Our target is a DUF7352 domain-containing protein from Deinococcus sp. Leaf326: MTPDPHHIQKYQLLVESSLAIPLSPQAEVIFVSITGPQHTPTIWVRVDRADLTPRVQRAFVLVRNGMPFPSSAQYRGTIAGPFRGPDGNFATRHVVEWPR

Our starting binder is an antibody Fv: VH: EVQLQESGPSLVKPSQTLSLTCSVTGDSIDLKAWSWIRKFPGNKLEYMGYITLFDYTDYHPSLKSRISITRDTSKNQHYLQLSSVTTEDTATYYCANGGQEYWGEGTLVTVSA VL: DIVLTQSPATLSVTPGDSVSLSCRASQSVYSNLHWYQQKSHESPRLLIKYANQLESGIPSRFSGSGSGTDFTLSINSVETEDFGMYFCQQGFSDFRTFGGGTKLEIK

The predicted pose of the binder on its target:
């Protein structure tokens, strides 16, 4: 049985910036949270070091409660704070990935 | 090099709608976020809102009832509309990318009878 | 909104002096604090992002420090091209806010 070459990488997202990240189509988002001294939204991605598939632009959007998104998009996780909304109250954001 | 340029009327009457265009060259606006900021007389800067992938928008709560940010990826432009303006909306208006690394030149809009 | 208070409002210096500009946030913004320069008749220019990360093309005489609520922009050996307005901006909340600015002027 060959040892599993998986490892976990993290990618920081900005709310207003481009959210497209070059990733393997096989890479799996396994967790989302706020992290680091910058306290920015972050996704954790399981990757296979043996995966030589060319990277593609995978797009992620931070969606508020009640905001619509297409049924073809994939939910990846929820960030439940401490993340402040425009009114200074704690806000929830959901990471949604657009299909390629 | 990414460049942004605001355009639109420099004079708007109270109660009318202020409409501005941001033209972007050197990069595609698709799959990226774009923002509007204004600077009032007296050097006060206000972040107005942004548009991102799939036309998701978010606006400052003080403007939410009057503001609209839209885009046209085929023209590589994004737009600001601000309705029911008053003299307190007189400012220099800037477009910028989502992280404000790149700014347009700014355009002064005066709201006056 | 998170309020950013910049001090002093005006700082008069001679070229070659070293200076520090202060920005204080009304609540913690962690390290999500950025510095902009704006000279007369120009658009704002990003100098420092995330408290201490020097933007590409910005001279090394500029540096930033701080976290939480208290932040400092330092200019080592001010040059004549550095005079103008300096703004801090927080990016922690959904909507960025700016400080009131510090004017750096020739003594």
């Amino acid at each position: 049985m060959t040892p599993d070459p998986h490892h976990i990488q993290k990618y920081q997202l900005l709310v207003e910036s481009s959210l497209a990240i070059p990733l393997s189509p096989q890479a799996e988002v396994i967790f989302v949270s706020i992290t680091g001294p910058q306290h920015t939204p972050t996704i954790w991605v399981r990757v296979d070091r043996a995966d030589l598939t060319p990277r593609v632009q995978r797009a992620f959007v931070l969606v508020r409660n009640g905001m619509p998104f297409p049924s073809s998009a994939q939910y990846r996780g929820t960030i439940a704070g401490p993340f402040r909304g425009p009114d200074g109250n704690f806000a929830t954001r959901h990471v949604v990935e657009w299909p390629r | 090099e990414v460049q942004l340029q605001e355009s639109g009327p420099s004079l708007v009457k109270p109660s009318q709608t202020l409409s501005l265009t941001c033209s972007v060259t050197g990069d595609s606006i698709d799959l990226k976020a774009w923002s509007w900021i204004r600077k009032f007389p007296g050097n006060k800067l206000e972040y107005m809102g942004y548009i991102t992938l799939f036309d998701y928008t978010d606006y400052h709560p003080s403007l939410k009832s009057r503001i609209s940010i839209t885009r046209d990826t085929s023209k590589n432009q994004h737009y600001l509309q601000l309705s029911s303006v008053t003299t307190e909306d007189t400012a220099t208006y800037y477009c910028a990318n989502g992280g404000q690394e790149y700014w347009g030149e700014g355009t002064l809009v005066t709201v006056s009878a | 909104d998170i309020v950013l208070t910049q001090s002093p409002a005006t700082l008069s210096v001679t070229p070659g002096d070293s200076v520090s500009l202060s920005c204080r946030a009304s609540q913690s913004v962690y390290s999500n604090l950025h510095w902009y320069q704006q000279k007369s008749h120009e658009s704002p220019r990003l100098l420092i992002k995330y408290a201490n990360q020097l933007e590409s093309g910005i001279p090394s005489r500029f540096s930033g420090s701080g976290s939480g609520t208290d932040f400092t922009l330092s200019i080592n050996s001010v040059e004549t091209e550095d005079f103008g307005m300096y703004f801090c901006q927080q990016g922690f909340s959904d909507f960025r806010t700016f400080g009131g600015g510090t004017k750096l002027e020739i003594k």

I mark heavy-chain residues H: and light-chain residues L:, leave target residues unprefixed, and number each chain sequentially. Every structure and change in binding here is computed, not measured.

Let's look at the site. Target E16 meets H:Y47, H:Y50 and L:R96. In CDR-H2, H:L53, H:F54 and H:Y56 gather around the hydrophobic V61. Both H:D58 and L:D94 pair with R64, while the light-chain loops lie along P37, Q38 and H39. This design is our first running best.

We begin with H:F54Q/L:D94M, a large predicted regression from the running best. Originally H:F54 rests against V61 and W98, while L:D94, in CDR-L3, forms salt bridges with R64 and R93. The variant gives up both a ring and a charge, and it cannot be reliably placed on the target. Either mutation could be responsible.

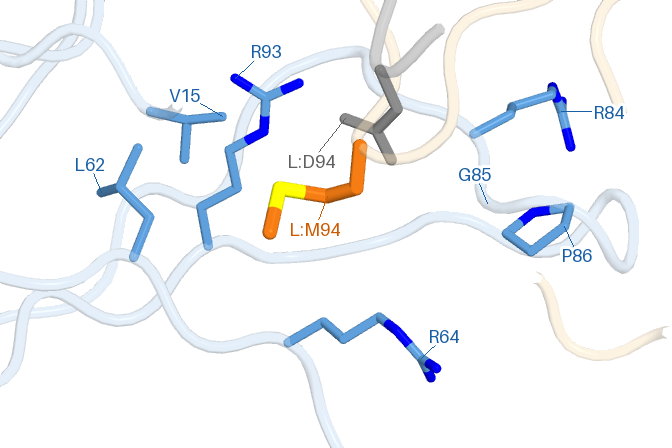
L:D94M near R64, R84 and R93, with the old side chain gray, the new one orange and target residues blue. In every panel, a dashed line is a polar contact in that particular model; the description keeps to bonds found in a majority of the models.

Relative to the running best, L:R96Y makes a far poorer predicted binder. This CDR-L3 arginine forms a salt bridge with E16, which tyrosine cannot do. The new complex is too uncertain to read, but the lost charge pair is a plausible cause.

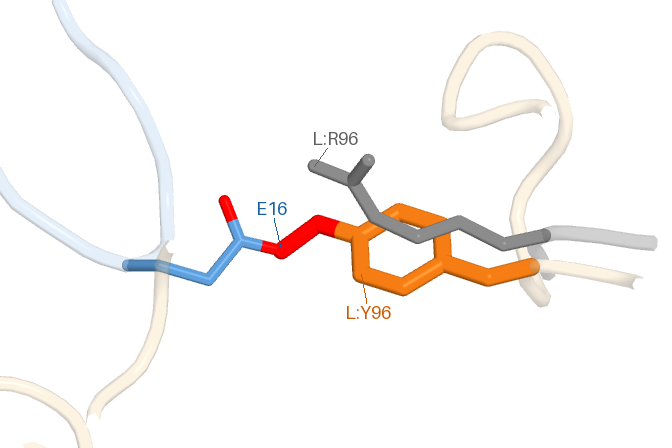
L:R96Y beside target E16.

With H:F54L/H:G99K in place, modelled engagement is far worse than for the running best. Leucine replaces the ring against V61 and W98, and lysine adds bulk and charge at a CDR-H3 glycine with no consistent target contact. We get no dependable structure and cannot separate their effects.

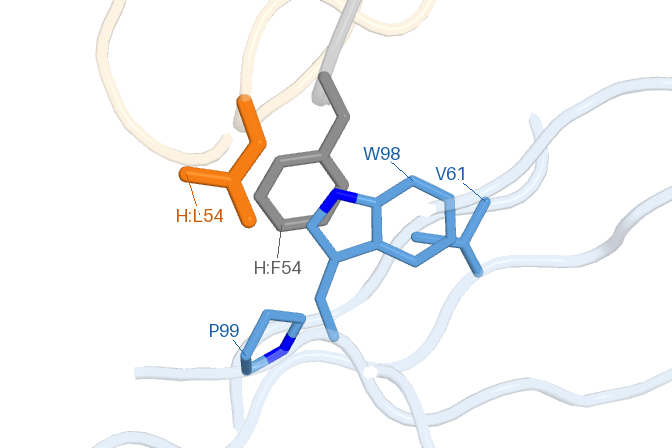
H:F54L with target V61, W98 and P99.

Next is L:D94K, a steep predicted step down from the running best. Where aspartate pairs with R64 and R93, we now offer a positive charge. Losing that attraction, and perhaps adding repulsion, would explain the result, though the lysine's placement is unresolved.

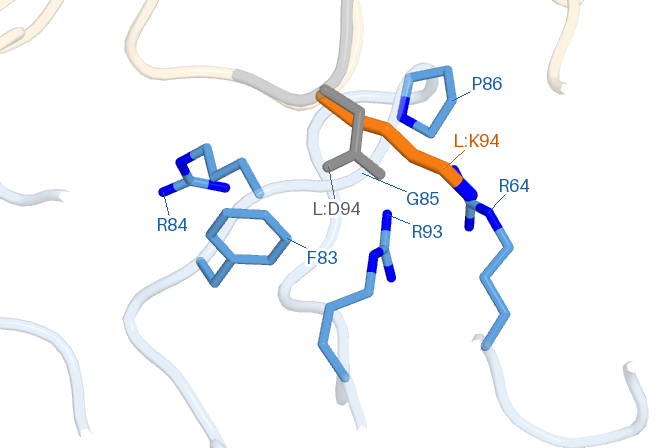
L:D94K, laid onto the earlier design's pose, near target R64, R84 and R93.

Compared with the running best, H:Y56F/H:D58E gives a roughly equivalent predicted binder. Phenylalanine keeps contact with V61, M67 and F69 but loses the hydrogen bonds to the P68 and F69 backbone. Glutamate preserves the salt bridge to R64. The hydroxyl looks dispensable, unless the mutations offset each other. We keep the starting design.

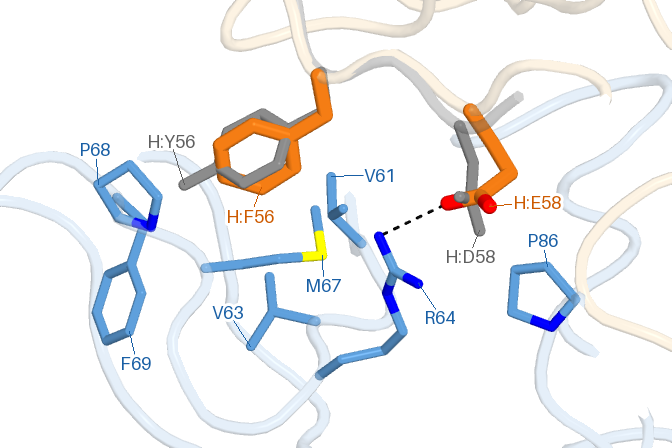
H:Y56F/H:D58E among target V61, R64, M67, P68 and F69.

With H:D58E/L:F92L, the target is predicted to be engaged better than by the running best. The longer acid lies against R64 as well as pairing with its charge, and in CDR-L3 leucine takes over the ring's contact with H39. Meanwhile H:Y47 loses its hydrogen bond to E16, and L:Q27 its packing against R84. Neither mutation is tested alone, so the credit goes to the pair, and both carry forward.

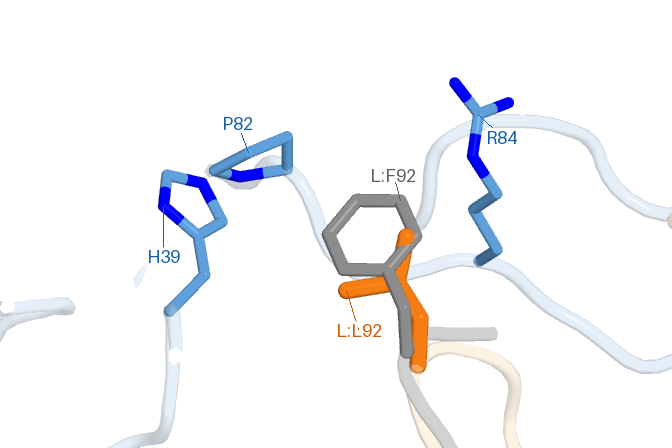
L:F92L with target H39, P82 and R84.

Now H:F54D: a large predicted regression from this new running best. Here the phenylalanine sits against P70 and W98. A short, charged side chain probably suits that nonpolar patch badly, although we have no trustworthy structure to confirm it.

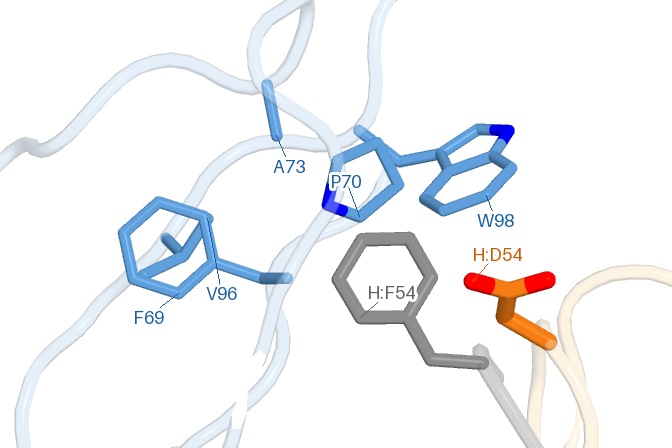
H:F54D, laid onto the earlier design's pose, near target F69, P70 and W98.

Against the running best, L:Y30R/L:D94W yields a much poorer computed binder. We remove a CDR-L1 ring that touches H39, and put a bulky, neutral tryptophan where aspartate pairs with R93. The new contacts are unclear. The result fits a need for the acid, but L:Y30R may contribute too.

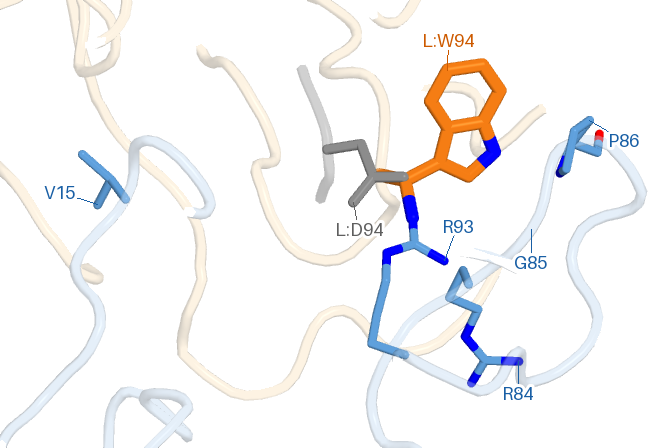
L:D94W with target R84, G85, P86 and R93.

With H:F54I in place, the target is engaged about as well as by the running best, according to the prediction. The ring's contacts with P70 and W98 become isoleucine's with V61 and W98. Elsewhere H:D30 gains a salt bridge to R100, while H:Y56 loses V63 and L:Y50 loses T40. Hydrophobic bulk seems to serve here without aromaticity, but with no gain, we keep H:F54.

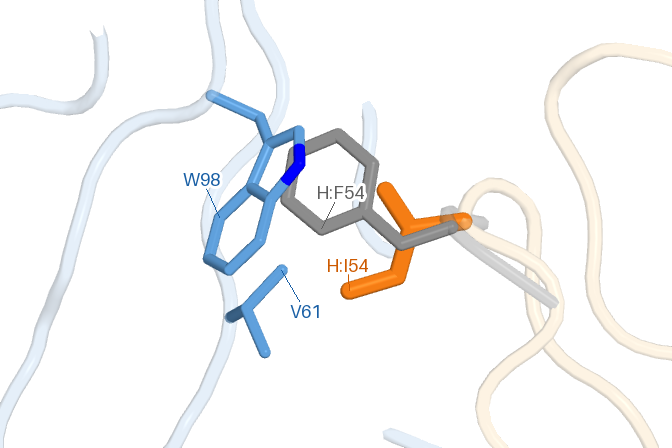
H:F54I beside target V61 and W98, with the old binder laid onto the new pose.

Then comes L:F95I, a predicted improvement on the running best. Both side chains at this CDR-L3 position touch P86, so look at the surroundings. L:D94 gains contact with F83 and P86, and framework residue H:P61 with D87, although L:Y50 loses T40. Perhaps the smaller, branched side chain lets this target loop settle closer. We carry L:F95I forward.

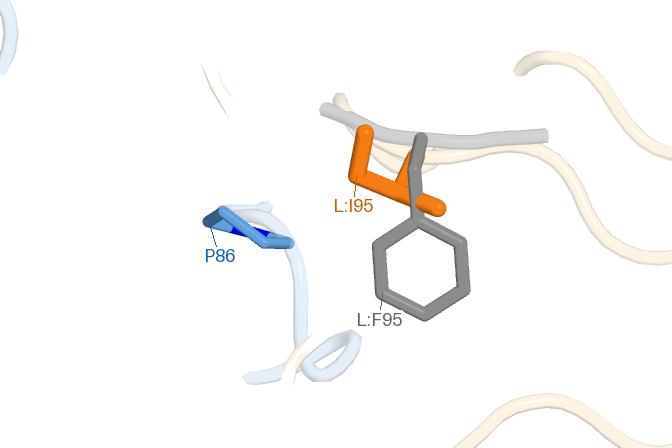
L:F95I beside target P86.

Relative to the running best, H:G98I is expected to bind far more poorly. This CDR-H3 glycine makes a backbone-to-backbone hydrogen bond with E16. Isoleucine loses it and only grazes L14, E16 and S17, and a new hydrogen bond from H:Y56 to R64 does not compensate. Glycine probably permits a backbone approach that a side chain hinders.

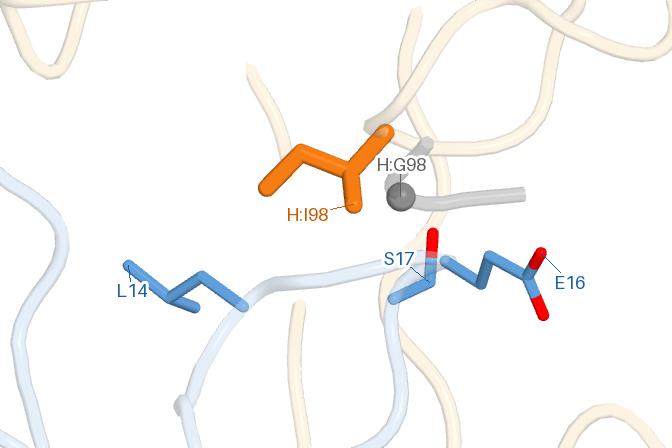
H:G98I with target L14, E16 and S17.

With L:N32V, modelled engagement is worse than for the running best. The CDR-L1 asparagine hydrogen-bonds to the backbone of Q38; valine has no polar group to do so and merely brushes that residue. L:Y30 picks up P82, but H:E58 loses its salt bridge to R93, L:L92 leaves H39 and L:D94 leaves F83. The asparagine may help align the wider interface.

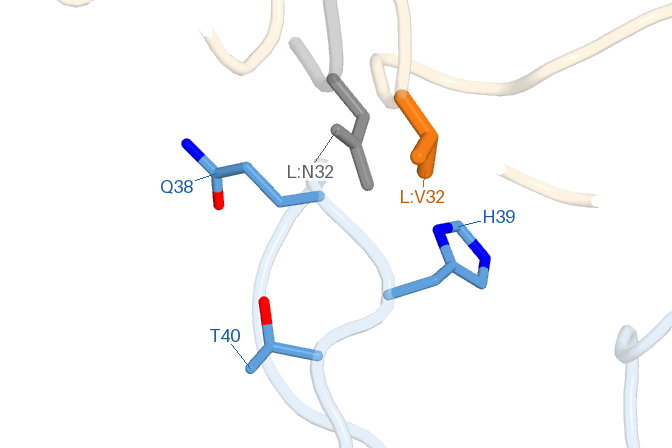
L:N32V with target Q38, H39 and T40.

For L:L92M, the prediction is essentially no change from the running best. Methionine lies against H39 and R84 just as leucine does, and L:Y50 regains T40. Either medium-sized hydrophobic side chain seems to fit, and leucine stays.

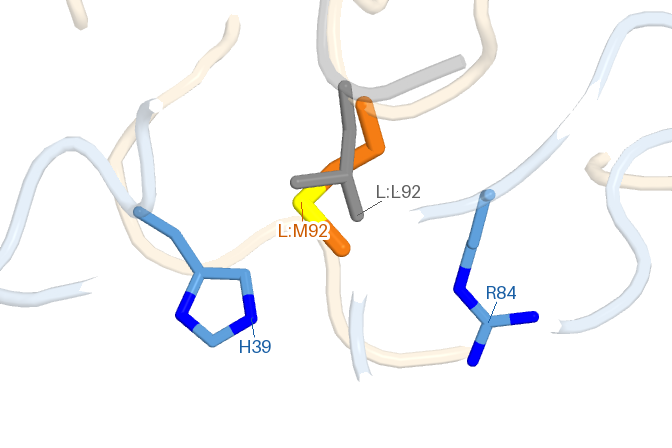
L:L92M beside target H39 and R84.

Set against the running best, H:N97D/L:Y50T makes a far weaker predicted binder. H:N97, in CDR-H3, only skims E16, but an acid there might repel that glutamate. In CDR-L2, threonine removes the ring resting on Q38. Without a reliable complex or separate variants, both explanations remain guesses.

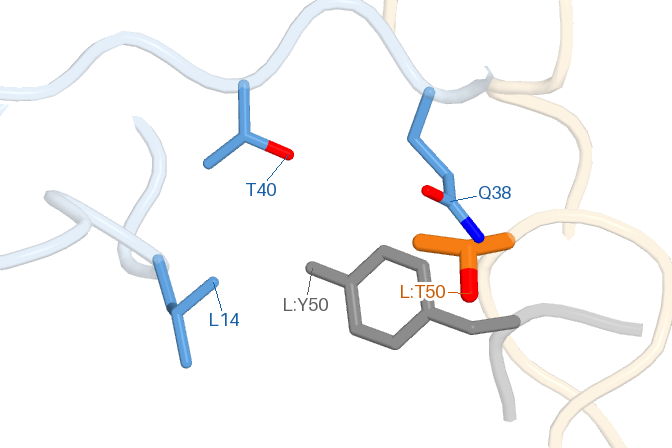
L:Y50T with target L14, Q38 and T40.

With H:G98N/L:R96I in place, computed engagement falls far below the running best. Both original residues hold E16, the glycine through its backbone and the arginine through its charge. We cannot tell how this variant sits or which mutation matters more, but the result echoes the earlier single mutations at both positions.

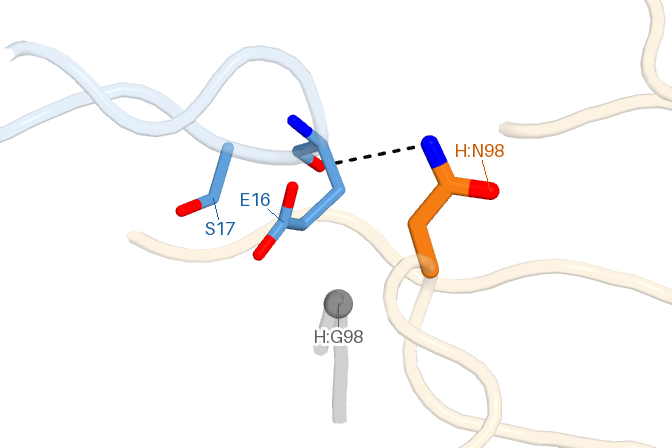
H:G98N beside target E16 and S17.

Now H:E58N: a predicted regression from the running best. Glutamate lies along R64 and forms salt bridges with both R64 and R93. The shorter, neutral asparagine manages only a hydrogen bond to R64, and L:D94 loses touch with F83. Charge probably matters here, and perhaps reach does too, so glutamate stays.

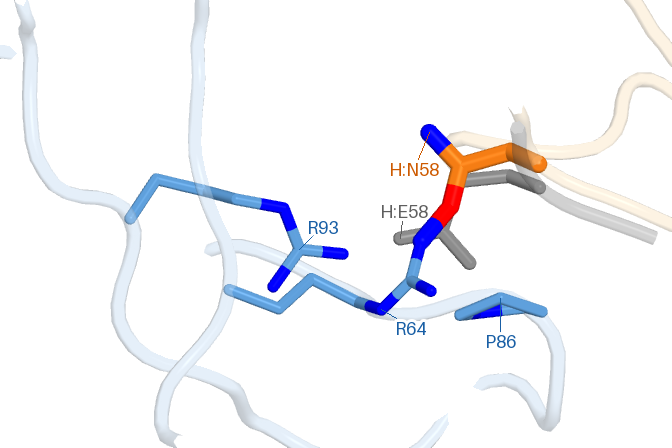
H:E58N with target R64, P86 and R93.

That leaves H:D58E/L:F92L/L:F95I as our best design overall: VH: EVQLQESGPSLVKPSQTLSLTCSVTGDSIDLKAWSWIRKFPGNKLEYMGYITLFDYTEYHPSLKSRISITRDTSKNQHYLQLSSVTTEDTATYYCANGGQEYWGEGTLVTVSA VL: DIVLTQSPATLSVTPGDSVSLSCRASQSVYSNLHWYQQKSHESPRLLIKYANQLESGIPSRFSGSGSGTDFTLSINSVETEDFGMYFCQQGLSDIRTFGGGTKLEIK

It is predicted to bind far better than the starting antibody, with moderate confidence in the modelled interface.

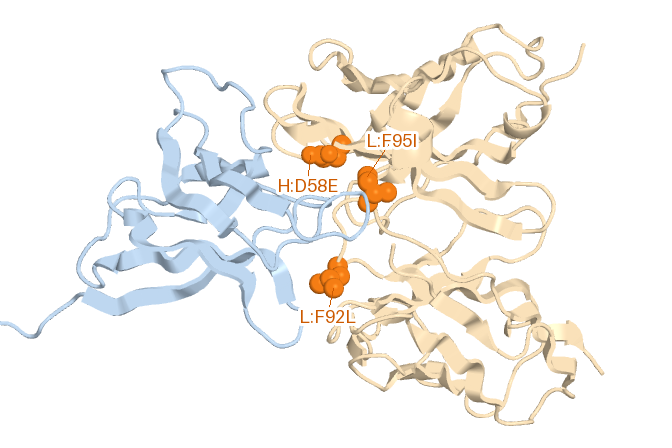
The whole final complex, with the target pale blue, the binder pale orange and the side chains of H:D58E/L:F92L/L:F95I as orange spheres.

So what does this target want from a binder? First, the predictions favor matched charges: L:R96 opposite E16, and the acids H:E58 and L:D94 facing the patch formed by R64 and R93. They also favor hydrogen bonds to the target's backbone, from the glycine H:G98 to E16 and from the amide of L:N32 to Q38. H:G99 bonds to E16 as well in the final model, though it is never mutated alone.

Around those anchors, they favor well-fitted hydrophobic side chains: phenylalanine or isoleucine at H:54 against V61 and W98, leucine or methionine at L:92 against H39 and R84, and isoleucine over phenylalanine at L:95 against P86. Either aromatic ring tried at H:56 appears to serve against V61 and M67.

And they argue against neutralizing or reversing the paired charges, adding a side chain at H:98, removing the amide at L:32, or putting an acid into the nonpolar patch at H:54.